Side-chain substitutions in a minibinder against a Bacillus coahuilensis protein

The target was the group-specific protein of Bacillus coahuilensis, or possibly one domain of it, with the sequence: MKNETELALHVKAIASDILELILNEEKQYDESQMRNSLEYMTRCVRDLVNVYVDTIEDHEEHLKHTVSKAKVSLNILSLPTHSFSRKME

Its largely helical site combined a basic stretch (R43, K64, K69 and K71) with a hydrophobic patch (V72, I76 and L79) around N75. All structures and binding outcomes described here were computed, and none was measured experimentally.

The starting binder had three helices and 65 residues: MDEYLRALFSLLTPDELAYSIEDSLDMIDDLRRAIAADPGSPALRRRLADTQYARRHAIEEYRSR

Computed backbone of the complex, before any changes:
Amino acid sequence: MKNETELALHVKAIASDILELILNEEKQYDESQMRNSLEYMTRCVRDLVNVYVDTIEDHEEHLKHTVSKAKVSLNILSLPTHSFSRKME
Amino acid sequence: MDEYLRALFSLLTPDELAYSIEDSLDMIDDLRRAIAADPGSPALRRRLADTQYARRHAIEEYRSR
């Protein structure tokens, strides 16, 4: 059976990958990468609280949104620096 | 920016991309509320424009699949 537990564990695995990236002193991130990643993960925390306090109807659907946001955050930090900043300047 | 956004979305499944498109509306709404509270902030307006641009790119990516 899935799906709430499996989805939550997926979010945790992604968050662990993000933590590994930010603890790596060799990687550098520009301010935009850090701010965008932080926003996505902050929204993930809000989603998880909504699931925990049981204020939403469909936990599985909510957690699928959470996985998506966590993946976007990981992708932001996995990409080479400067993509946003370079193009915008 | 287009290269960045393409790479950002390229690892998402179609469903995850659709969720990201829906979630971007919440992000835009939050930015509009923040701008209403601080209408002279060029940083917030730039963030809104970037978010709207990223949303349009995500929609284009989704439709191309």

Each variant was made from the running best, and its substitutions were carried forward only if predicted binding improved. Substituted residues are always the binder's, and their contact partners the target's.

1. A7K, L12I and E22A changed residues that lay against target L79, V72 and H65, respectively. With these in place, the target was predicted to be engaged less well than by the starting design. K7 still met L79 and binder S20 gained a hydrogen bond to S68, but I12 only grazed N75 and A22 scarcely reached H65. Lost packing was a plausible cause.

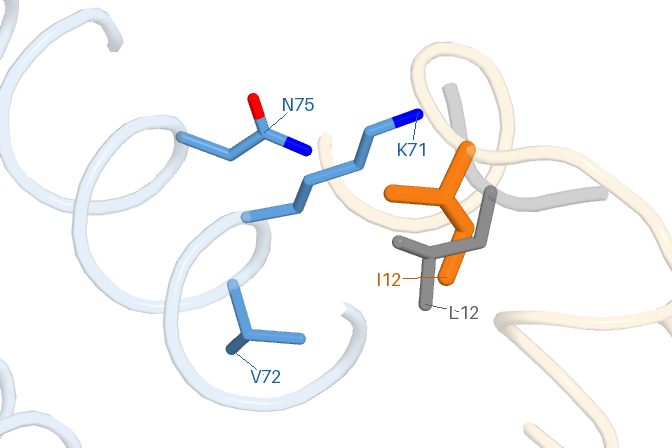
L12I is shown near target K71, V72 and N75, with the old side chain gray, the new one orange and target residues blue. Only one of the repeated predictions is pictured each time, with dashes for its possible hydrogen bonds; a bond that most other predictions lack is treated as absent in the text.

2. M1L, Y4W and D23E replaced a methionine grazing target F84, a tyrosine against L79 and F84, and an aspartate bonded to H65 and K69. Relative to the running best, this variant was predicted to bind worse. L1 brushed S85 and W4 covered I76, L79 and H82. The longer E23 paired with R43 and K69 but lost its H65 hydrogen bond, which may have mattered.

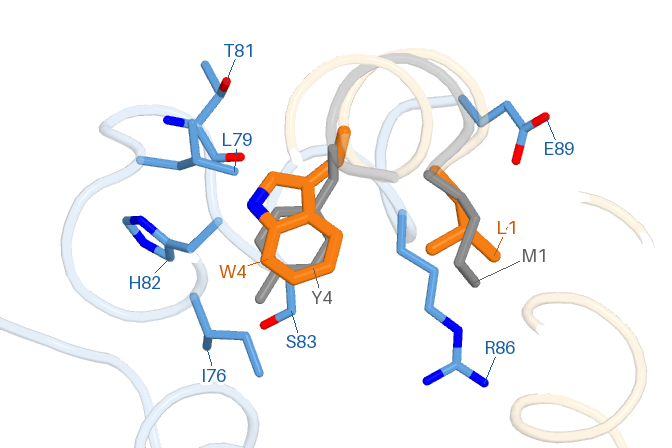
Y4W and M1L are shown with target I76, L79 and H82.

3. S20A, R46A and R47K altered a serine grazing target S68 and V72, an arginine without steady contact, and an arginine paired with E39 but close to R35. The predicted binding verdict was an improvement, and all three were carried forward. K47 kept the E39 salt bridge and hydrogen-bonded to N36. It no longer crowded R35, suggesting relief of repulsion between positive charges.

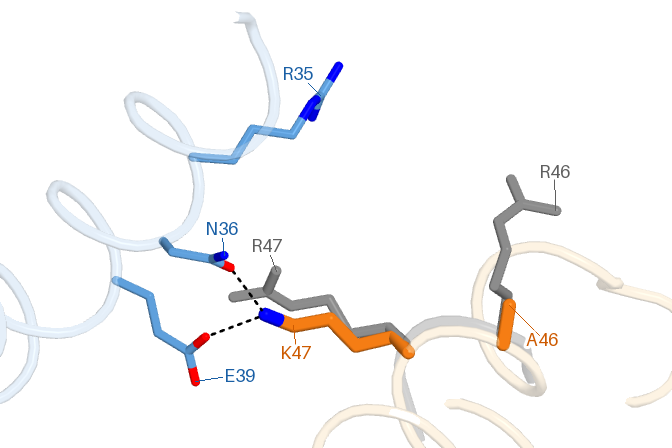
R47K and R46A are shown with target R35, N36 and E39.

4. Y4H, E22L and D50L replaced a tyrosine then against target L79 and H82, a glutamate against H65, and an aspartate with no steady partner. With these in place, modelled engagement was poorer than for the running best. L22 still met H65, but H4 only brushed L79 and P80, so the smaller ring perhaps buried less hydrophobic surface.

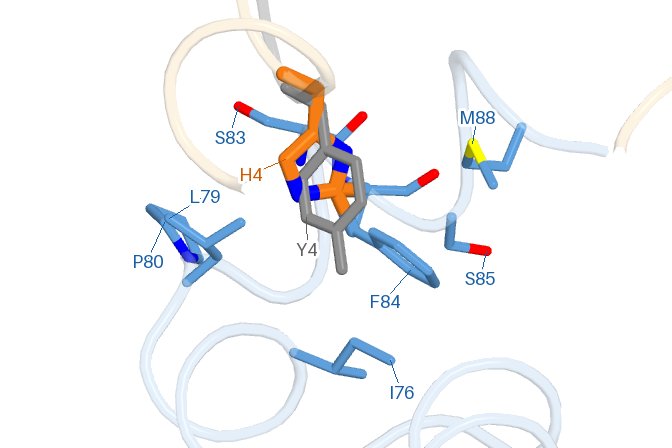
Y4H is shown near target L79 and P80.

5. Y19N, D23E and Y53S came together. Y19 had hydrogen-bonded to target E61 and lain across K64 and H65, D23 had held H65 and K69, and Y53 had no lasting contact. Relative to the running best, predicted binding was far worse. N19 reached only H65, E23 held only K69, and binder L8 lost its backbone bond to N75. The middle of helix 2 had apparently lost much of its grip.

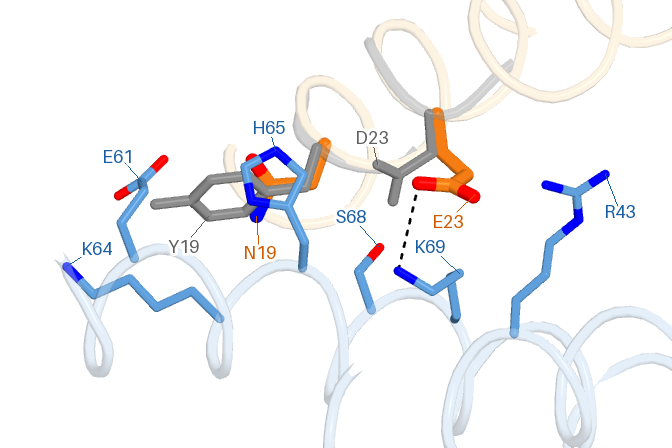
Y19N and D23E are shown with target E61, K64, H65 and K69.

6. Y4R, L8I and D15E changed the tyrosine against target L79 and H82, a leucine against N75, I76 and L79, and an aspartate without a steady partner. Predicted binding improved, and this variant became the running best. I8 preserved the leucine's contacts, while R4 touched the target only lightly. E15 gained a salt bridge to K64, so its extra methylene may have supplied useful reach.

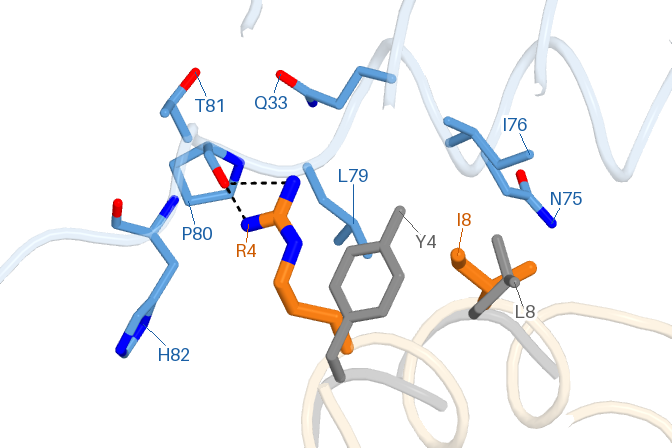
L8I and Y4R are shown with target N75, I76, L79 and P80.

7. L11Y, E15R and D30L replaced a leucine against target N75 and the acids paired with K64 and R43. With these in place, the target was predicted to be engaged far less well. The binder could not be placed reliably, leaving its contacts unknown. Removing two acids that faced basic residues, and making one position positive, probably contributed.

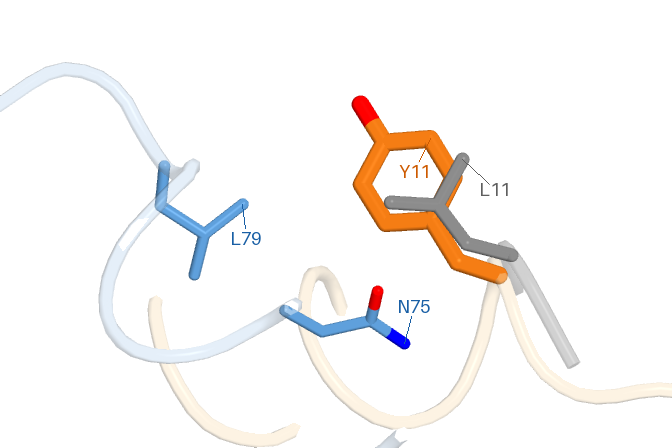
L11Y is shown near target N75 and L79.

8. D23N, D30S and K47L neutralized the partners of target K69, R43 and E39, respectively. Relative to the running best, the variant was expected to bind worse. N23 hydrogen-bonded to H65 and S30 to R43, while L47 rested against R35 and N36. These neutral contacts apparently did not make up for the salt bridges, and binder L12 also left V72.

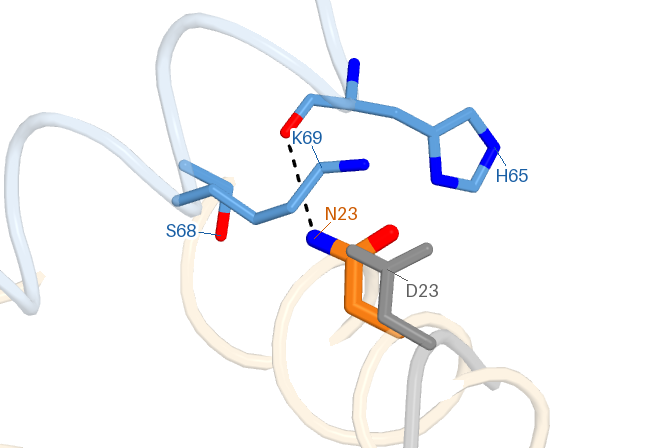
D23N is shown with target H65, S68 and K69.

9. A7F, E16R and D30A changed an alanine against target L79 and the acids paired with K71 and R43. Computed binding worsened greatly, and no dependable arrangement of the complex emerged. An arginine facing K71 would be expected to repel it, while alanine offered R43 no countercharge.

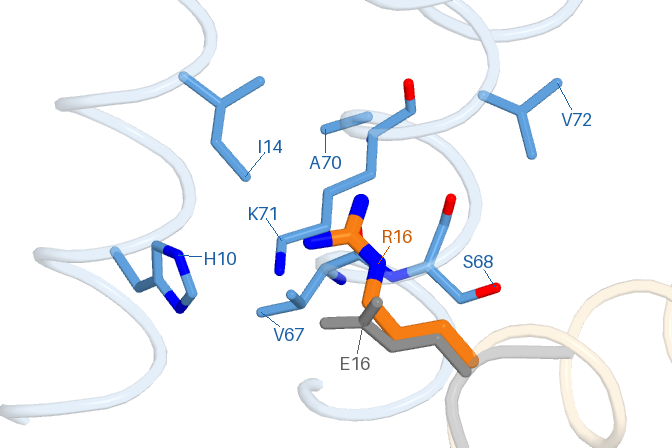
E16R, overlaid on the running best's pose, is shown with target S68, K71 and V72.

10. L11K, P14T and D50G replaced the leucine against target N75 and two residues without steady contacts. With these in place, the target was predicted to be engaged better, and all three were retained. K11 still lay against N75, and neither T14 nor G50 gained a partner, so the contacts did not explain the improvement.

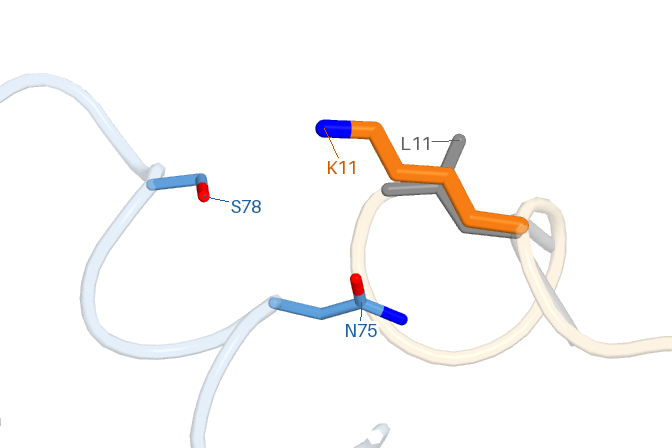
L11K is shown near target N75 and S78.

11. I8S, L12V and Y19E altered the isoleucine on target N75, I76 and L79, the loop leucine on K71 and V72, and the tyrosine bonded to E61. Relative to the running best, predicted binding was far poorer, and the binder's position was uncertain. Smaller side chains probably left the hydrophobic patch less covered, and E19 may have repelled E61.

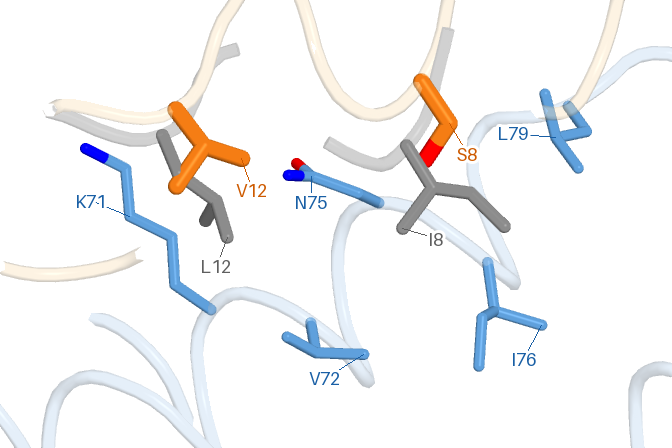
I8S and L12V, overlaid on the running best's pose, are shown with target V72, I76 and L79.

12. L12V, E16D and D23E changed side-chain length at residues contacting target K71 and V72, S68 and K71, and H65 and K69, respectively. The predicted verdict was a large loss of binding. The binder shifted, and although both acids still formed salt bridges, V12 lost V72, E23 lost H65 and binder K11 left N75. Preserving charge was apparently insufficient without the same fit.

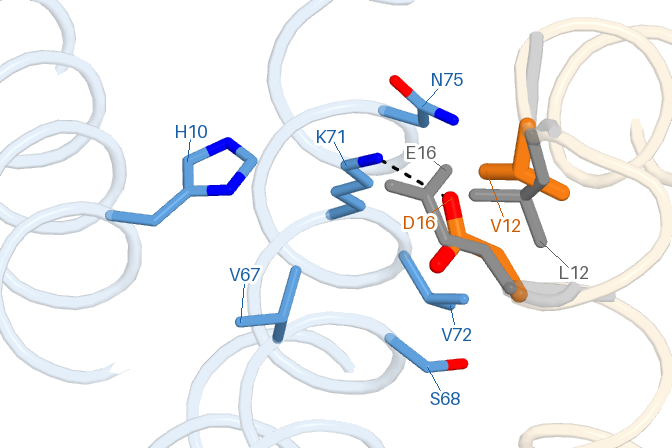
E16D and L12V are shown with target S68, K71 and V72.

13. K11M, T13V and E15D replaced the lysine against target N75, a loop threonine without a steady partner, and the glutamate paired with K64. With these in place, modelled engagement fell below that of the running best. M11 kept the N75 contact, but D15 lost the salt bridge, again suggesting that aspartate was too short here.

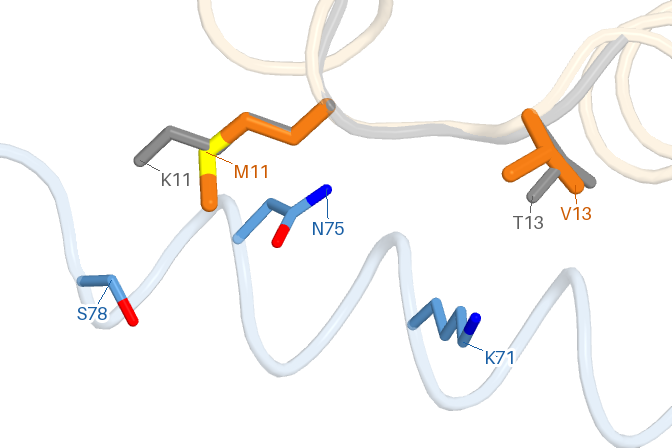
K11M and T13V are shown with target K71, N75 and S78.

14. I8F, K11M and E22Q changed the isoleucine on the target's hydrophobic patch and the residues against N75 and H65. Relative to the running best, the variant was predicted to bind far worse. M11 and Q22 kept their partners, and F8 added V72 but lost the backbone bond to N75. Binder R4, L12 and A20 lost contacts with L79, K71 and S68, respectively, as though the bulky ring had disturbed the surrounding fit.

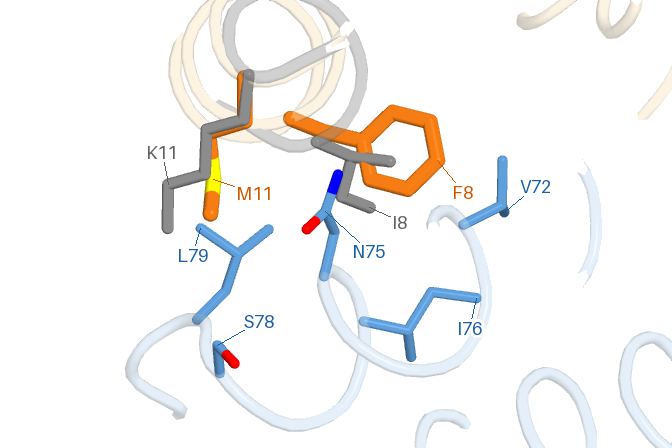
I8F and K11M are shown with target V72, N75, I76 and L79.

15. K11E, E16S and D30N replaced the lysine against target N75 and the acids paired with K71 and R43. Predicted binding deteriorated sharply, with no trustworthy placement of the binder. Serine and asparagine can form hydrogen bonds but not salt bridges, a likely cost that an added acid at binder position 11 did not appear to offset.

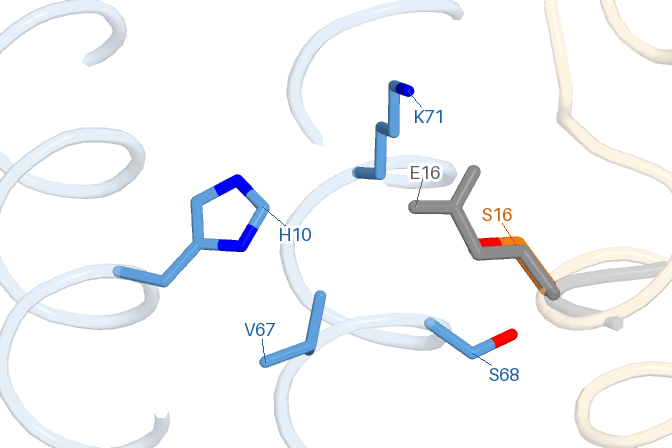
E16S, overlaid on the running best's pose, is shown with target S68 and K71.

16. R4G, K11S and Y19L changed an arginine by then contacting target L79 and the P80 backbone, the lysine against N75, and the tyrosine on E61, K64 and H65. With these in place, the target was predicted to be engaged about as well as by the running best, which was kept. S11 hydrogen-bonded to N75, and L19 lost E61 but still covered K64 and H65. New packing of binder I8, Y53 and A54 against target F84, K87 and M88 may have balanced losses that included the arginine's contacts.

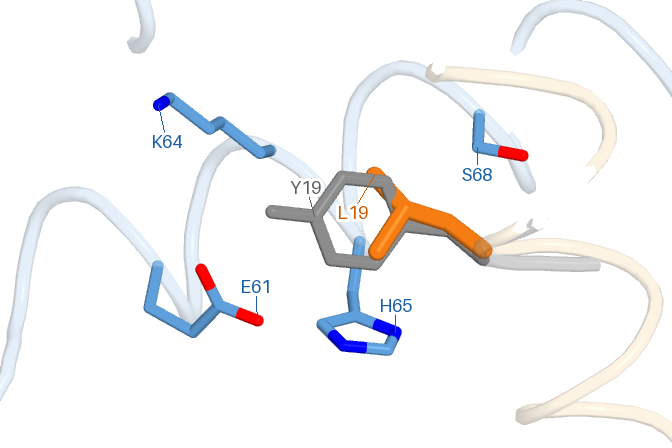
Y19L is shown with target E61, K64 and H65.

17. L12E, E16D and E22D altered the leucine on target K71 and V72 and the glutamates contacting K71 and H65. Relative to the running best, expected binding was far weaker, and the complex could not be modelled with confidence. A charge beside hydrophobic V72 would be costly to bury, and the shorter acids may have fitted less well.

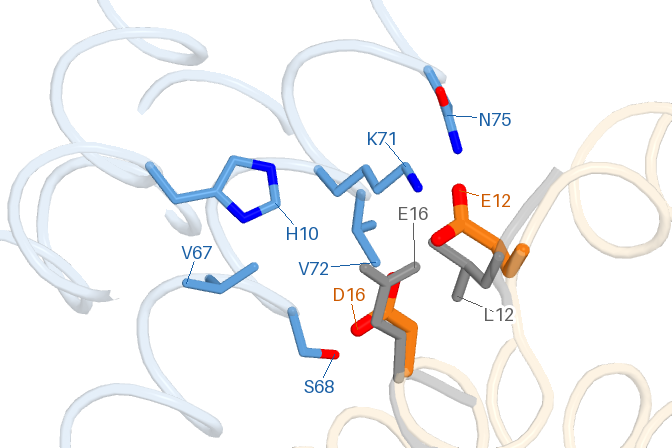
E16D and L12E, overlaid on the running best's pose, are shown with target S68, K71 and V72.

18. A7R, Y19R and D23I replaced an alanine grazing target L79, the tyrosine on E61, K64 and H65, and the aspartate bonded to H65 and K69. The computed verdict was much worse binding. R7 lay against L79 and P80, and R19 paired with E61 but sat near the like charge of K64. I23 kept the packing without the hydrogen bond or salt bridge. Poorer charge matching was a likely cause.

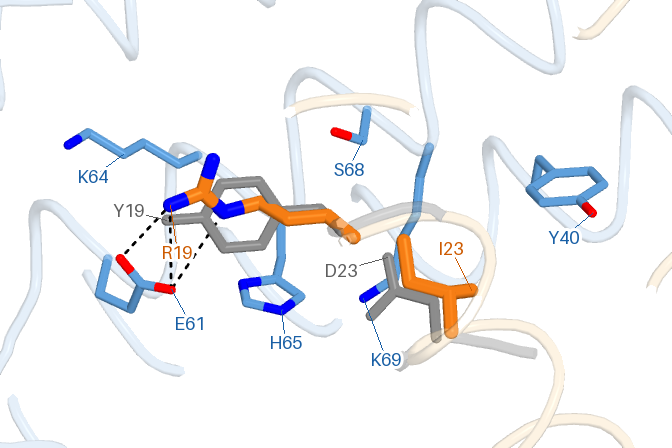
Y19R and D23I are shown with target E61, K64, H65 and K69.

19. E15I, E16I and Y19N changed the acids paired with target K64 and K71 and the tyrosine spanning E61, K64 and H65. With these in place, predicted engagement was far below that of the running best, and no reliable binding geometry was found. The start of helix 2 had presumably lost both charge pairing and packing.

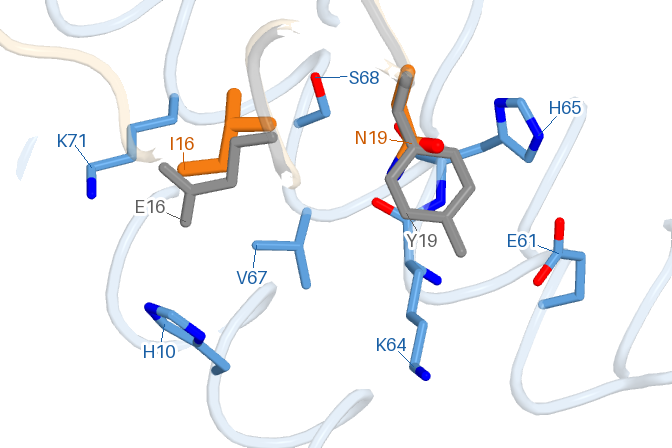
E16I and Y19N, overlaid on the running best's pose, are shown with target E61, K64, H65 and K71.

Variant 10 was the overall best, with a confidently modelled interface and far better predicted binding than the starting design. It carried Y4R, L8I, L11K, P14T, D15E, S20A, R46A, R47K and D50G, giving the sequence: MDERLRAIFSKLTTEELAYAIEDSLDMIDDLRRAIAADPGSPALRAKLAGTQYARRHAIEEYRSR

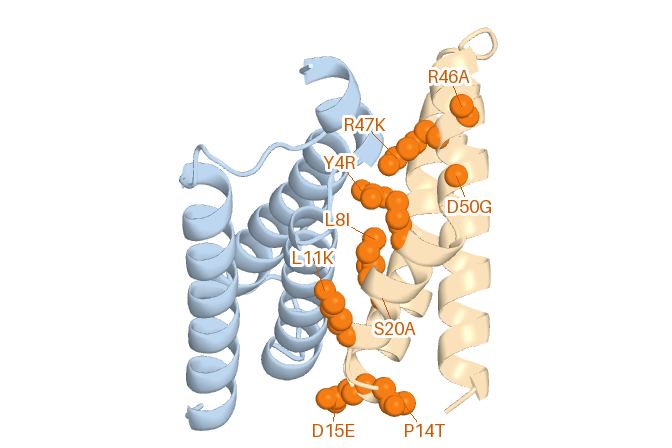
The whole final complex is shown with the target pale blue, the binder pale orange and side chains that differ from the start as orange spheres.

Because substitutions always came in groups, preferences at single positions remained inferences. The predictions chiefly favored an acidic face on binder helix 2, with side-chain lengths matched to their partners: glutamate at 15 and 16 for target K64 and K71, aspartate at 23 for H65 and K69, and aspartate at 30 for R43. On the same helix, binder E22 lay against H65, and the unvaried M27 against Y40 and R43. Position 19 appeared to need a large uncharged side chain over K64 and H65, with tyrosine retained and leucine tolerated in one combination. On helix 3, lysine at 47 suited target N36 and E39.

At the hydrophobic patch, the predictions favored medium-sized aliphatic residues: isoleucine or leucine at binder position 8 for target N75, I76 and L79, and leucine at 12 for V72. Positions 4 and 11 seemed more permissive, with arginine and lysine in the best design. The predictions disfavored variants that neutralized, reversed or resized the favored acids, placed a short polar or charged residue at 19, put serine or phenylalanine at 8, or replaced the leucine at 12.